How does a binder cover a greasy patch of protein while accommodating the charges around it? This site, on a STAS domain-containing protein from Streptomyces, presents leucines, valines and a tyrosine on helices, with arginines and acidic loop residues nearby. Burying hydrocarbon is generally favorable, but a polar group stripped of water needs a new partner.

The target sequence is: MTSPAFQDSGPGSLPVITPRGEFDYQTVPLLQTQIDAAVATHKGLILDASDITFTDSMFLTMLLATHQRSVLRIVNPSPRLARLLSLYGVDQVLHTYPTLHAAHAACRPASDPGL

The binder is a nanobody that starts as: QWQLVESGGGLVQAGGSLRLSCTASGFTFSDYVNAWYRQTAGNEREWVAFIFLGGITVYAKSVKGRFTISRDNAKNTVYLQMNSLKPEDTAVYYCATPEDSFSDDDIFHYWGQGTPVTVSS

Here is the predicted structure of the unmutated complex.
């Protein structure tokens, strides 16, 4: 029985969630539902933050909680979000990347002969 | 009126320990992110530790493994346990609590008066 060729795809890859707009106590729960679904079926996710326009401490708490229980990679936070992460010291904990390509490359398994 | 009162500072020899306390009045600490900052002579305040909603903690690299932030909700008090103290930990220590709004660049509106800590070699 031949193994499927799912290198870099399928259950071993990180799904991408691309939230848009403002995230606060009213809207964070909806995003939390998407994140929970991704973590339930994969080891984590990539969060593309390019289109996030507003966040608060509840959003940061969600990111930290997600990081504690899964692989979380954050792509292209706006200058405002990046500053907020820095002000809370959260940038020393969370993994951020400038592009989606960079975030995917960081999760690539080692290309050892013994795959 | 909202107030934060720090205590527990003092003089200690290198390698020693201190526990700082910060008690809030007029508001409930557990509704907010809480922080300890410190300021050495001639420098800006720098963050030391944060405790987030639900108890998640973040530490500055210079103190990680030596300092522990914790919160006692029944006493409305945040602590900083400082172990293995070094002379470079000498500073005035401040607690801070941000206003939890639809946030902006200004995340801390309430600061204590500060409690001085001196670590002698």

Nothing here is measured: all structures and binding effects are computational predictions. Residues are numbered sequentially along each chain, without an antibody numbering scheme.

At the start, binder V33 in CDR1, F50 and F52 in CDR2, and I107 in CDR3 gather around target Y88. Binder F52, I56 and V58 cover target L64, framework W47 meets target G89 and Q92, and binder D104 pairs with target R80. Each mutant is made from the best design so far, the baseline, and compared with it. Edits arrive in groups, so each outcome belongs to the group.

Under V58->I and S103->R, the interface is predicted to become stronger. In CDR2, isoleucine keeps valine's contacts with target L64 and V93 and, one carbon larger, also reaches G89 and V90. In CDR3, a serine that only grazed target R80 becomes an arginine that forms a salt bridge with target E22 and rests against F54. Binder D104 loses its salt bridge, but fuller packing, the new charge pair or both may outweigh that. This mutant becomes the baseline.

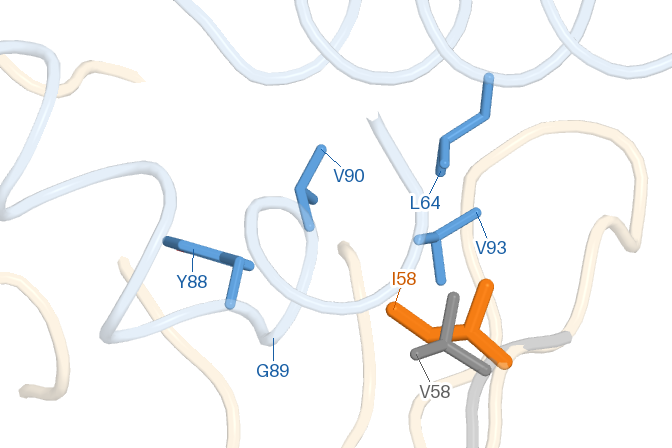
V58->I beside target L64, G89, V90 and V93, with the old side chain gray, the new one orange and target residues blue. Dashes in these pictures mark polar contacts in a single prediction; the discussion ignores those that don't recur across predictions.

Assuming the binder acquires F50->L and F102->L, the complex is expected to be much less stable. Position 50 still touches target Y88, though without an aromatic ring. In CDR3, F102 spreads across target T55, D56, S57, L60, L84 and Y88, and leucine gives up S57 and L60. Both replacements are hydrophobic, which suggests that size and shape matter. The baseline stands.

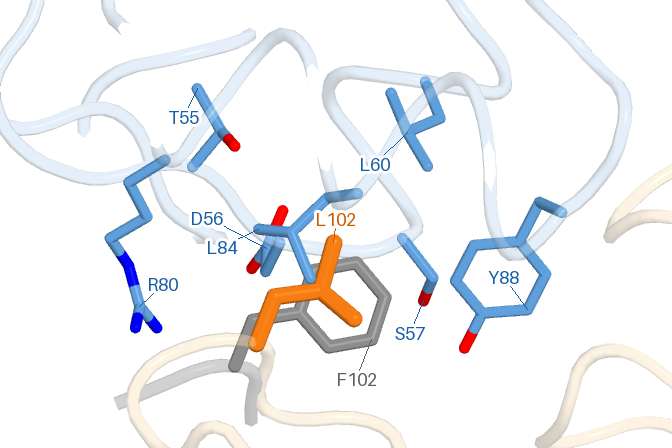
F102->L among target T55, D56, S57, L60, L84 and Y88.

The next change is F52->L, S101->Y, D105->I and F108->T, and the predicted hold is far looser. The edits remove rings that meet target Y88 from binder positions 52 and 108, along with the salt bridge from D105 to target R80; binder S101 had no regular partner. The mutant cannot be placed reliably on the target, so its contacts are unknown, and it is dropped.

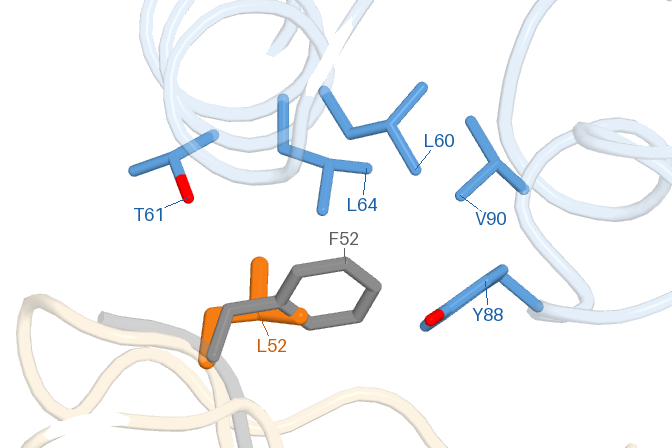
F52->L laid onto the earlier pose, near target L60, L64, Y88 and V90.

Together, F50->N, I56->Y, F102->Y and F108->L likely disfavor complex formation. Binder N50 gains a hydrogen bond to the backbone of target Y88, but Y56 loses isoleucine's contact with target L64, Y102 only skims target F54 and R80, and L108 leaves target Y88. One hydrogen bond apparently cannot repay so much lost packing. None of these edits is kept.

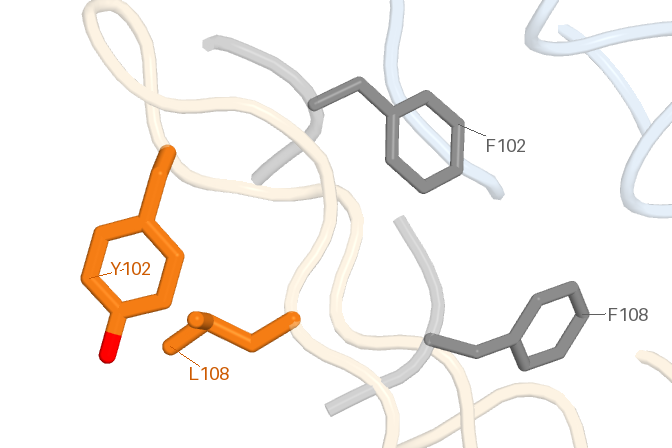
F102->Y and F108->L, with the old binder laid onto the new pose and no target residue near enough to draw.

Under F52->P, L53->W, I58->L and F108->Y, the modelled interface becomes weaker. Proline touches target T61 and L64 but lacks the ring's reach to L60, Y88 and V90. Tryptophan at CDR2 position 53 trades target S57 for T61, leucine at 58 loses target G89, and tyrosine at 108 moves from target Y88 to L87. Poorer coverage by position 52 is a plausible cost, and the baseline is unchanged.

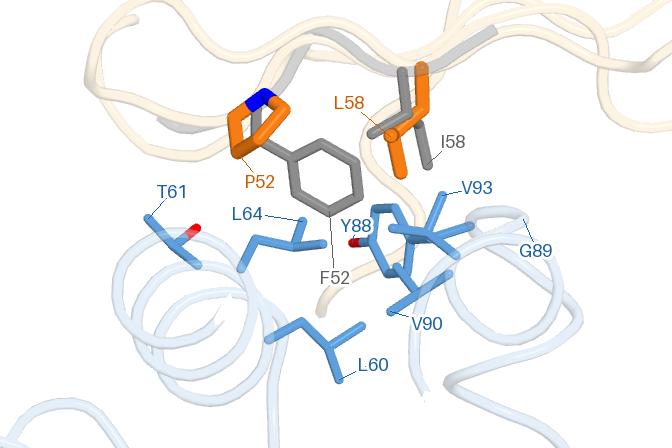
I58->L and F52->P with target T61, L64, Y88, V90 and V93.

With F50->L and L53->K, the complex is predicted to be far less stable. Binder L50 again stays against target Y88, and again I58 loses target G89. Lysine only brushes target S57, where leucine had packed. The recurrence casts suspicion on losing the ring at 50, although the new charge may also contribute. Both edits are discarded.

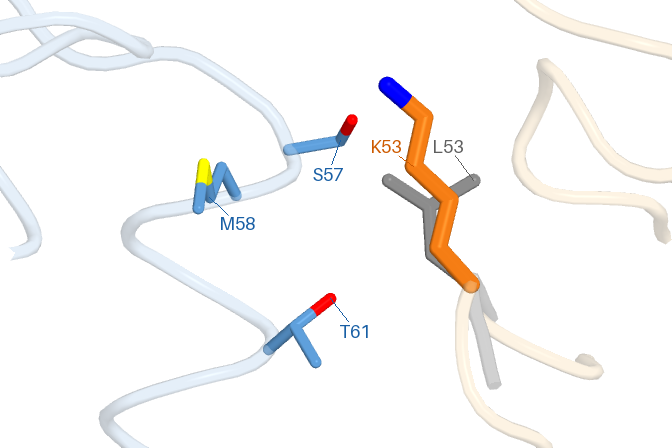
L53->K near target S57, M58 and T61.

The change to I58->M and D105->Y gives a looser predicted hold. Flexible methionine keeps target G89 and V93 but misses L64 and V90, while tyrosine forfeits the salt bridge to target R80 and finds no substitute. Binder F102 also loses contacts, including its backbone hydrogen bond to target R80. Packing and polar pairing both seem to suffer, and the baseline stays.

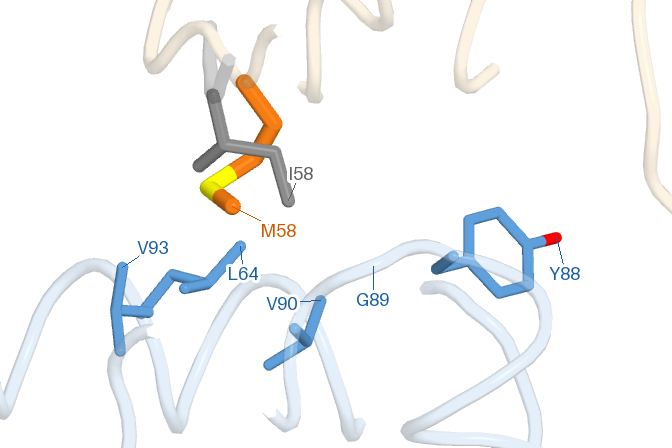
I58->M beside target L64, G89, V90 and V93.

The pair P98->L and S101->F likely favors complex formation. Both sit in CDR3: leucine meets target Y88 as proline did, and phenylalanine makes glancing contact with target F54 and D56. Unedited binder D100 now hydrogen-bonds to target Y88, though it also approaches the like charge of target D56, and binder F102 loses its bond to target R80. Replacing proline may let the loop settle differently, but these mixed contacts do not fully explain the gain. Both edits enter the baseline.

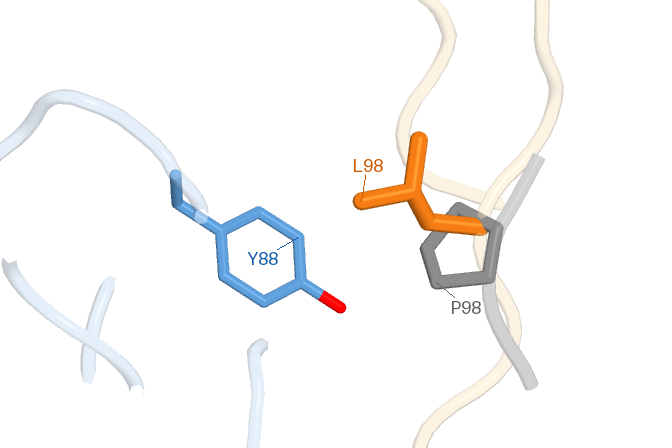
P98->L next to target Y88.

Under F52->L and R103->K, the interface is expected to become much weaker. Leucine meets target T61 and L64, losing L60, Y88 and V90, and the binder sits differently. Lysine, despite its positive charge, keeps neither of the salt bridges that arginine now makes with target E22 and D24. Conservative-looking substitutions need not conserve geometry. Neither is kept.

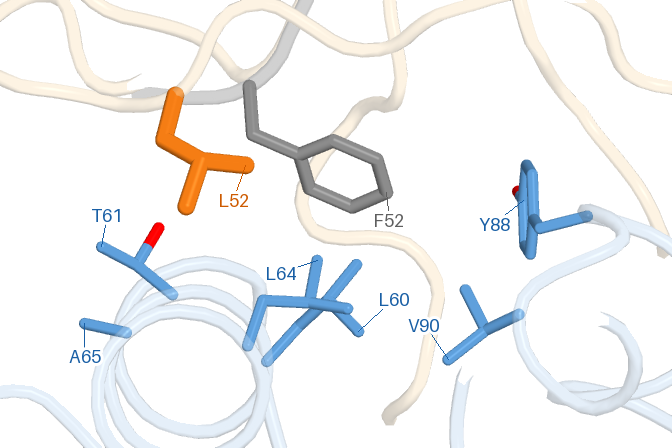
F52->L among target L60, T61, L64, Y88 and V90.

Assuming the binder acquires I56->N and I107->W, the computed complex is much less stable. Asparagine exchanges nonpolar contact with target L64 and A65 for a hydrogen bond to T61. Tryptophan keeps target L84 and L87 and adds R83, but the binder reorients, and its F52 leaves target L64 and Y88. The new contacts seem to come at the expense of central ones, and the baseline stands.

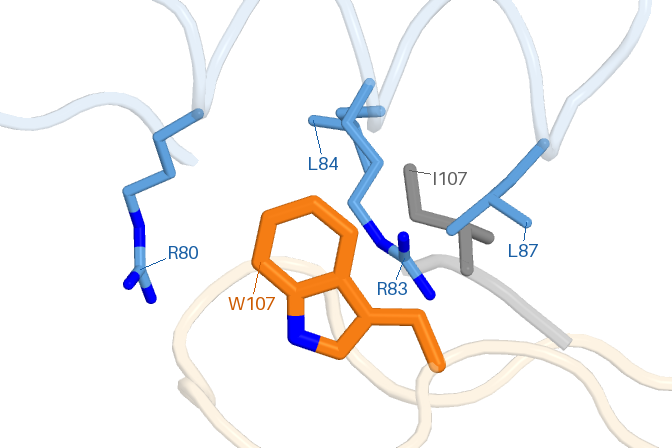
I107->W near target R80, R83, L84 and L87, with the old binder laid onto the new pose.

The next change is L53->I and R103->S, and the predicted hold is about the same. Position 53 goes from resting on target M58 to grazing S57 and T61. Serine loses both salt bridges and the contact with target F54, while binder D105 and I107 gain packing against target R80 and Y88, respectively. Either those bridges are worth little, as is common near solvent, or other changes compensate. The baseline is retained.

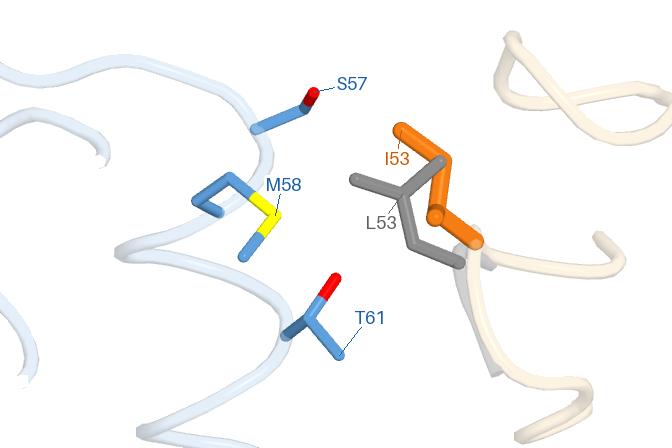
L53->I beside target S57, M58 and T61.

Combining F52->R and R103->S likely disfavors complex formation, and by a wide margin. Arginine abandons the hydrophobic patch for target S57 and M58, hydrogen-bonding to the serine, and the binder moves. Binder S103 again has no partner. Since the previous mutant tolerated that serine, putting a charge at 52 is the more probable cause. The mutant is dropped.

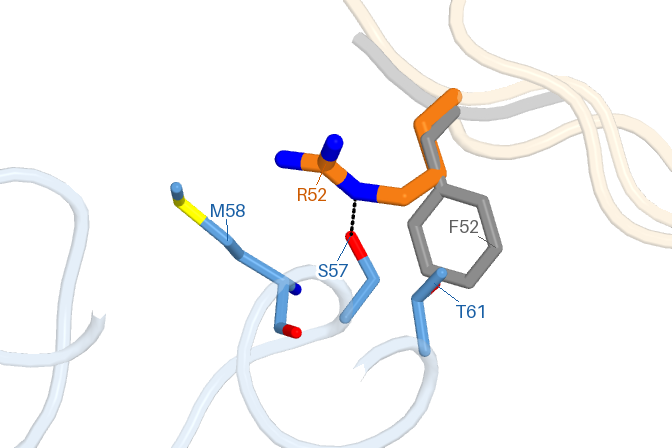
F52->R near target S57, M58 and T61, with the old binder laid onto the new pose.

Under I56->M, L98->M, D104->Y and I107->M, the interface is predicted to become far weaker. Methionines replace branched side chains that covered target L64, A65, L84, L87 and Y88; binder D104 had no lasting contact. Their flexibility may be costly, but no dependable bound arrangement emerges to show why. The baseline stays.

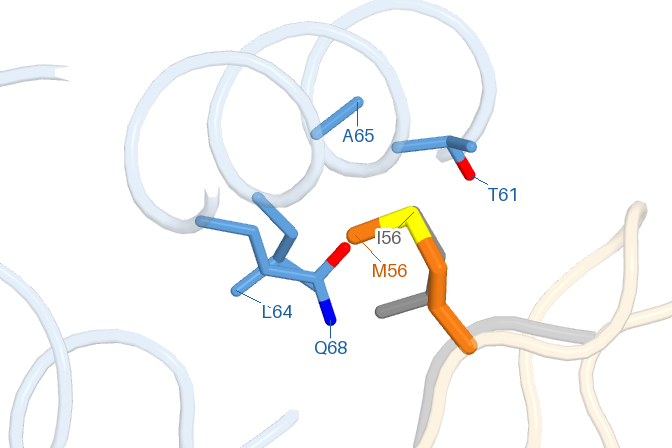
I56->M laid onto the earlier pose, near target T61, L64, A65 and Q68.

With V33->M and I58->V, the complex is expected to be much less stable. Methionine keeps target Y88 and extends to S57, while valine retains only target L64, losing G89, V90 and V93. This fits the earlier gain with isoleucine at 58, although the longer residue at 33 may also disturb its neighbors. Neither edit is kept.

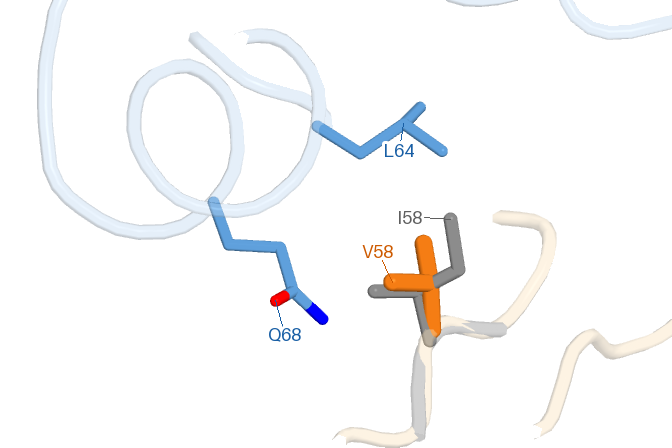
I58->V near target L64 and Q68, with the old binder laid onto the new pose.

The change to L53->I, G54->D, L98->P and R103->S gives a far looser predicted hold. No trustworthy placement is found, so the fate of the old contacts with target M58, Y88, E22 and D24 is unknown. The edits at 53 and 103 were tolerated together, which points to the restored proline, the aspartate replacing a flexible, noncontacting CDR2 glycine, or both. The baseline is unchanged.

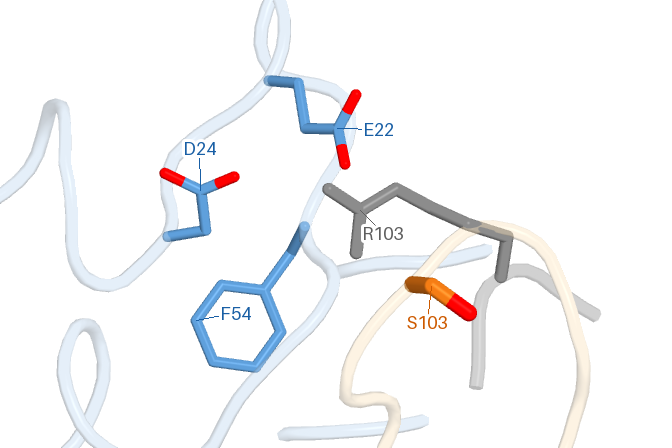
R103->S with target E22, D24 and F54.

The pair F50->I and F52->L likely disfavors complex formation strongly. Both CDR2 rings that meet target Y88 are removed, and the binder's position becomes uncertain. There are no new contacts to interpret, but smaller aliphatic side chains presumably cannot supply the same broad, flat surfaces. Both phenylalanines stay.

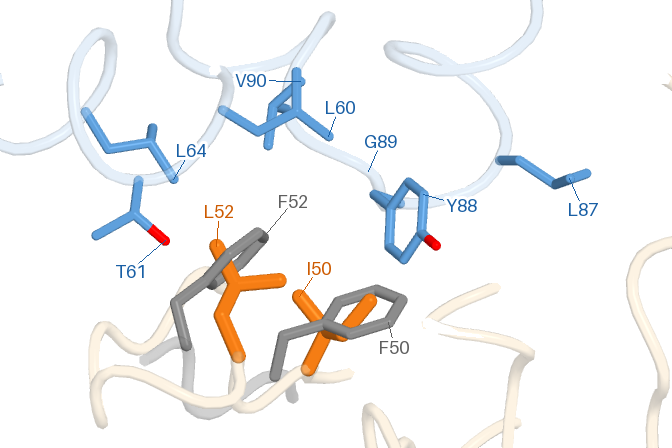
F52->L and F50->I with target L60, L64, L87, Y88 and V90.

Under L53->Y, L98->I, D105->E and H109->F, the modelled interface becomes stronger. Where leucine touched only target M58, tyrosine lies across S57, M58 and T61 and hydrogen-bonds to S57, suiting a partly polar surface. Binder I98 keeps target Y88, and F109 in CDR3 keeps target L87 with a less polar ring. Position 105 trades salt bridges with target R80 and R83 for backbone hydrogen bonds to both. Tyrosine offers the most visible explanation, but its contribution is not isolated. All four edits join the baseline.

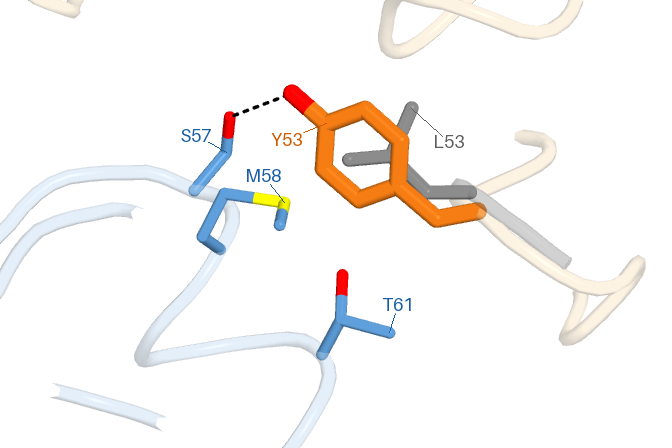
L53->Y beside target S57, M58 and T61.

Assuming the binder acquires F50->V and E105->Y, the complex is predicted to be less stable. Valine offers target Y88 a smaller surface, and tyrosine only skims target R80, losing the hydrogen bonds to R80 and R83. A new bond from framework Y37 to the backbone of target L87 apparently does not compensate. The mutant is set aside.

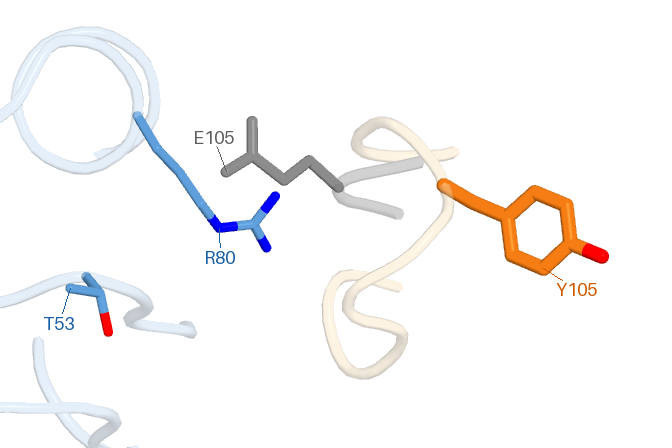
E105->Y near target T53 and R80.

The change to F52->Y and Y53->L gives a much looser predicted hold. Binder Y52 preserves the ring's contacts and adds a hydrogen bond to the backbone of target Y88. Leucine at 53 retreats to target M58 alone, and binder D100 and E105 lose backbone bonds to target R80. These losses, or the cost of burying a hydroxyl, may explain the result. Neither edit is kept.

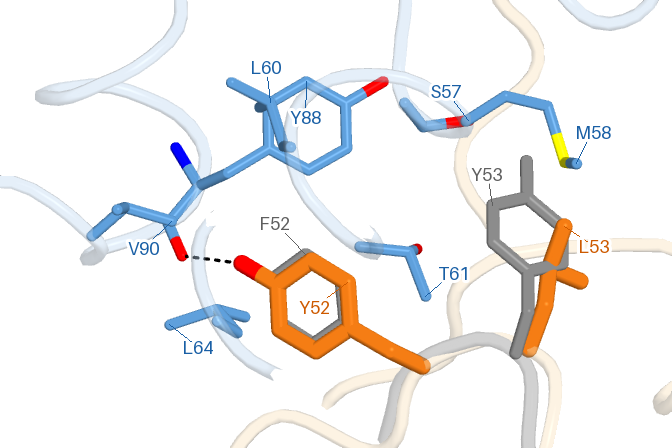
F52->Y and Y53->L with target S57, M58, T61, L64, Y88 and V90.

The best design carries L53->Y, V58->I, P98->I, S101->F, S103->R, D105->E and H109->F. It is predicted to bind far better than the starting nanobody, and its interface is modelled with confidence.

Its sequence is: QWQLVESGGGLVQAGGSLRLSCTASGFTFSDYVNAWYRQTAGNEREWVAFIFYGGITIYAKSVKGRFTISRDNAKNTVYLQMNSLKPEDTAVYYCATIEDFFRDEDIFFYWGQGTPVTVSS

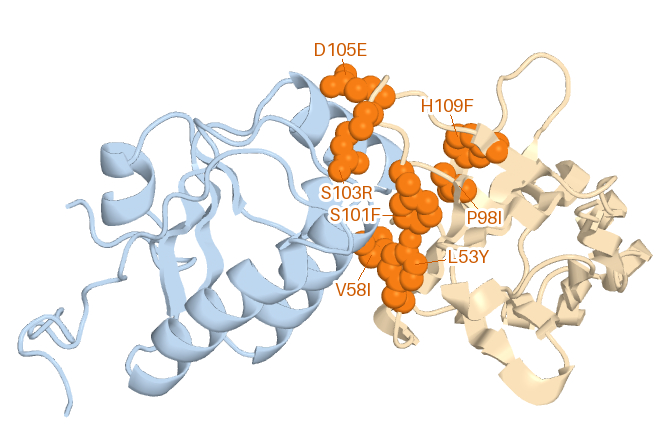
The whole final complex, with the target pale blue, the binder pale orange and side chains that differ from the start as orange spheres.

The predictions favor a closely fitted hydrophobic center. Phenylalanines at binder positions 50 and 52, supported by V33 and I98, surround target Y88, and every mutant that replaces either ring fares worse, though always alongside other edits. Isoleucines at 56 and 58 cover target L64, W47 rests against target G89 and Q92, and I107 and F109 cover target L87.

Around that center, they favor side chains that combine packing with polar contacts: tyrosine at 53 beside target S57, and a CDR3 that sets F101 against target D56 and hydrogen-bonds through D100 to target S57 and Y88 and through E105 to target R80 and R83. Arginine at 103 complements target E22 and D24 but appears replaceable. They argue against shrinking or charging the central rings, swapping fitted branched residues for methionine or bulky aromatics, and accepting an extra hydrogen bond at the price of hydrophobic packing.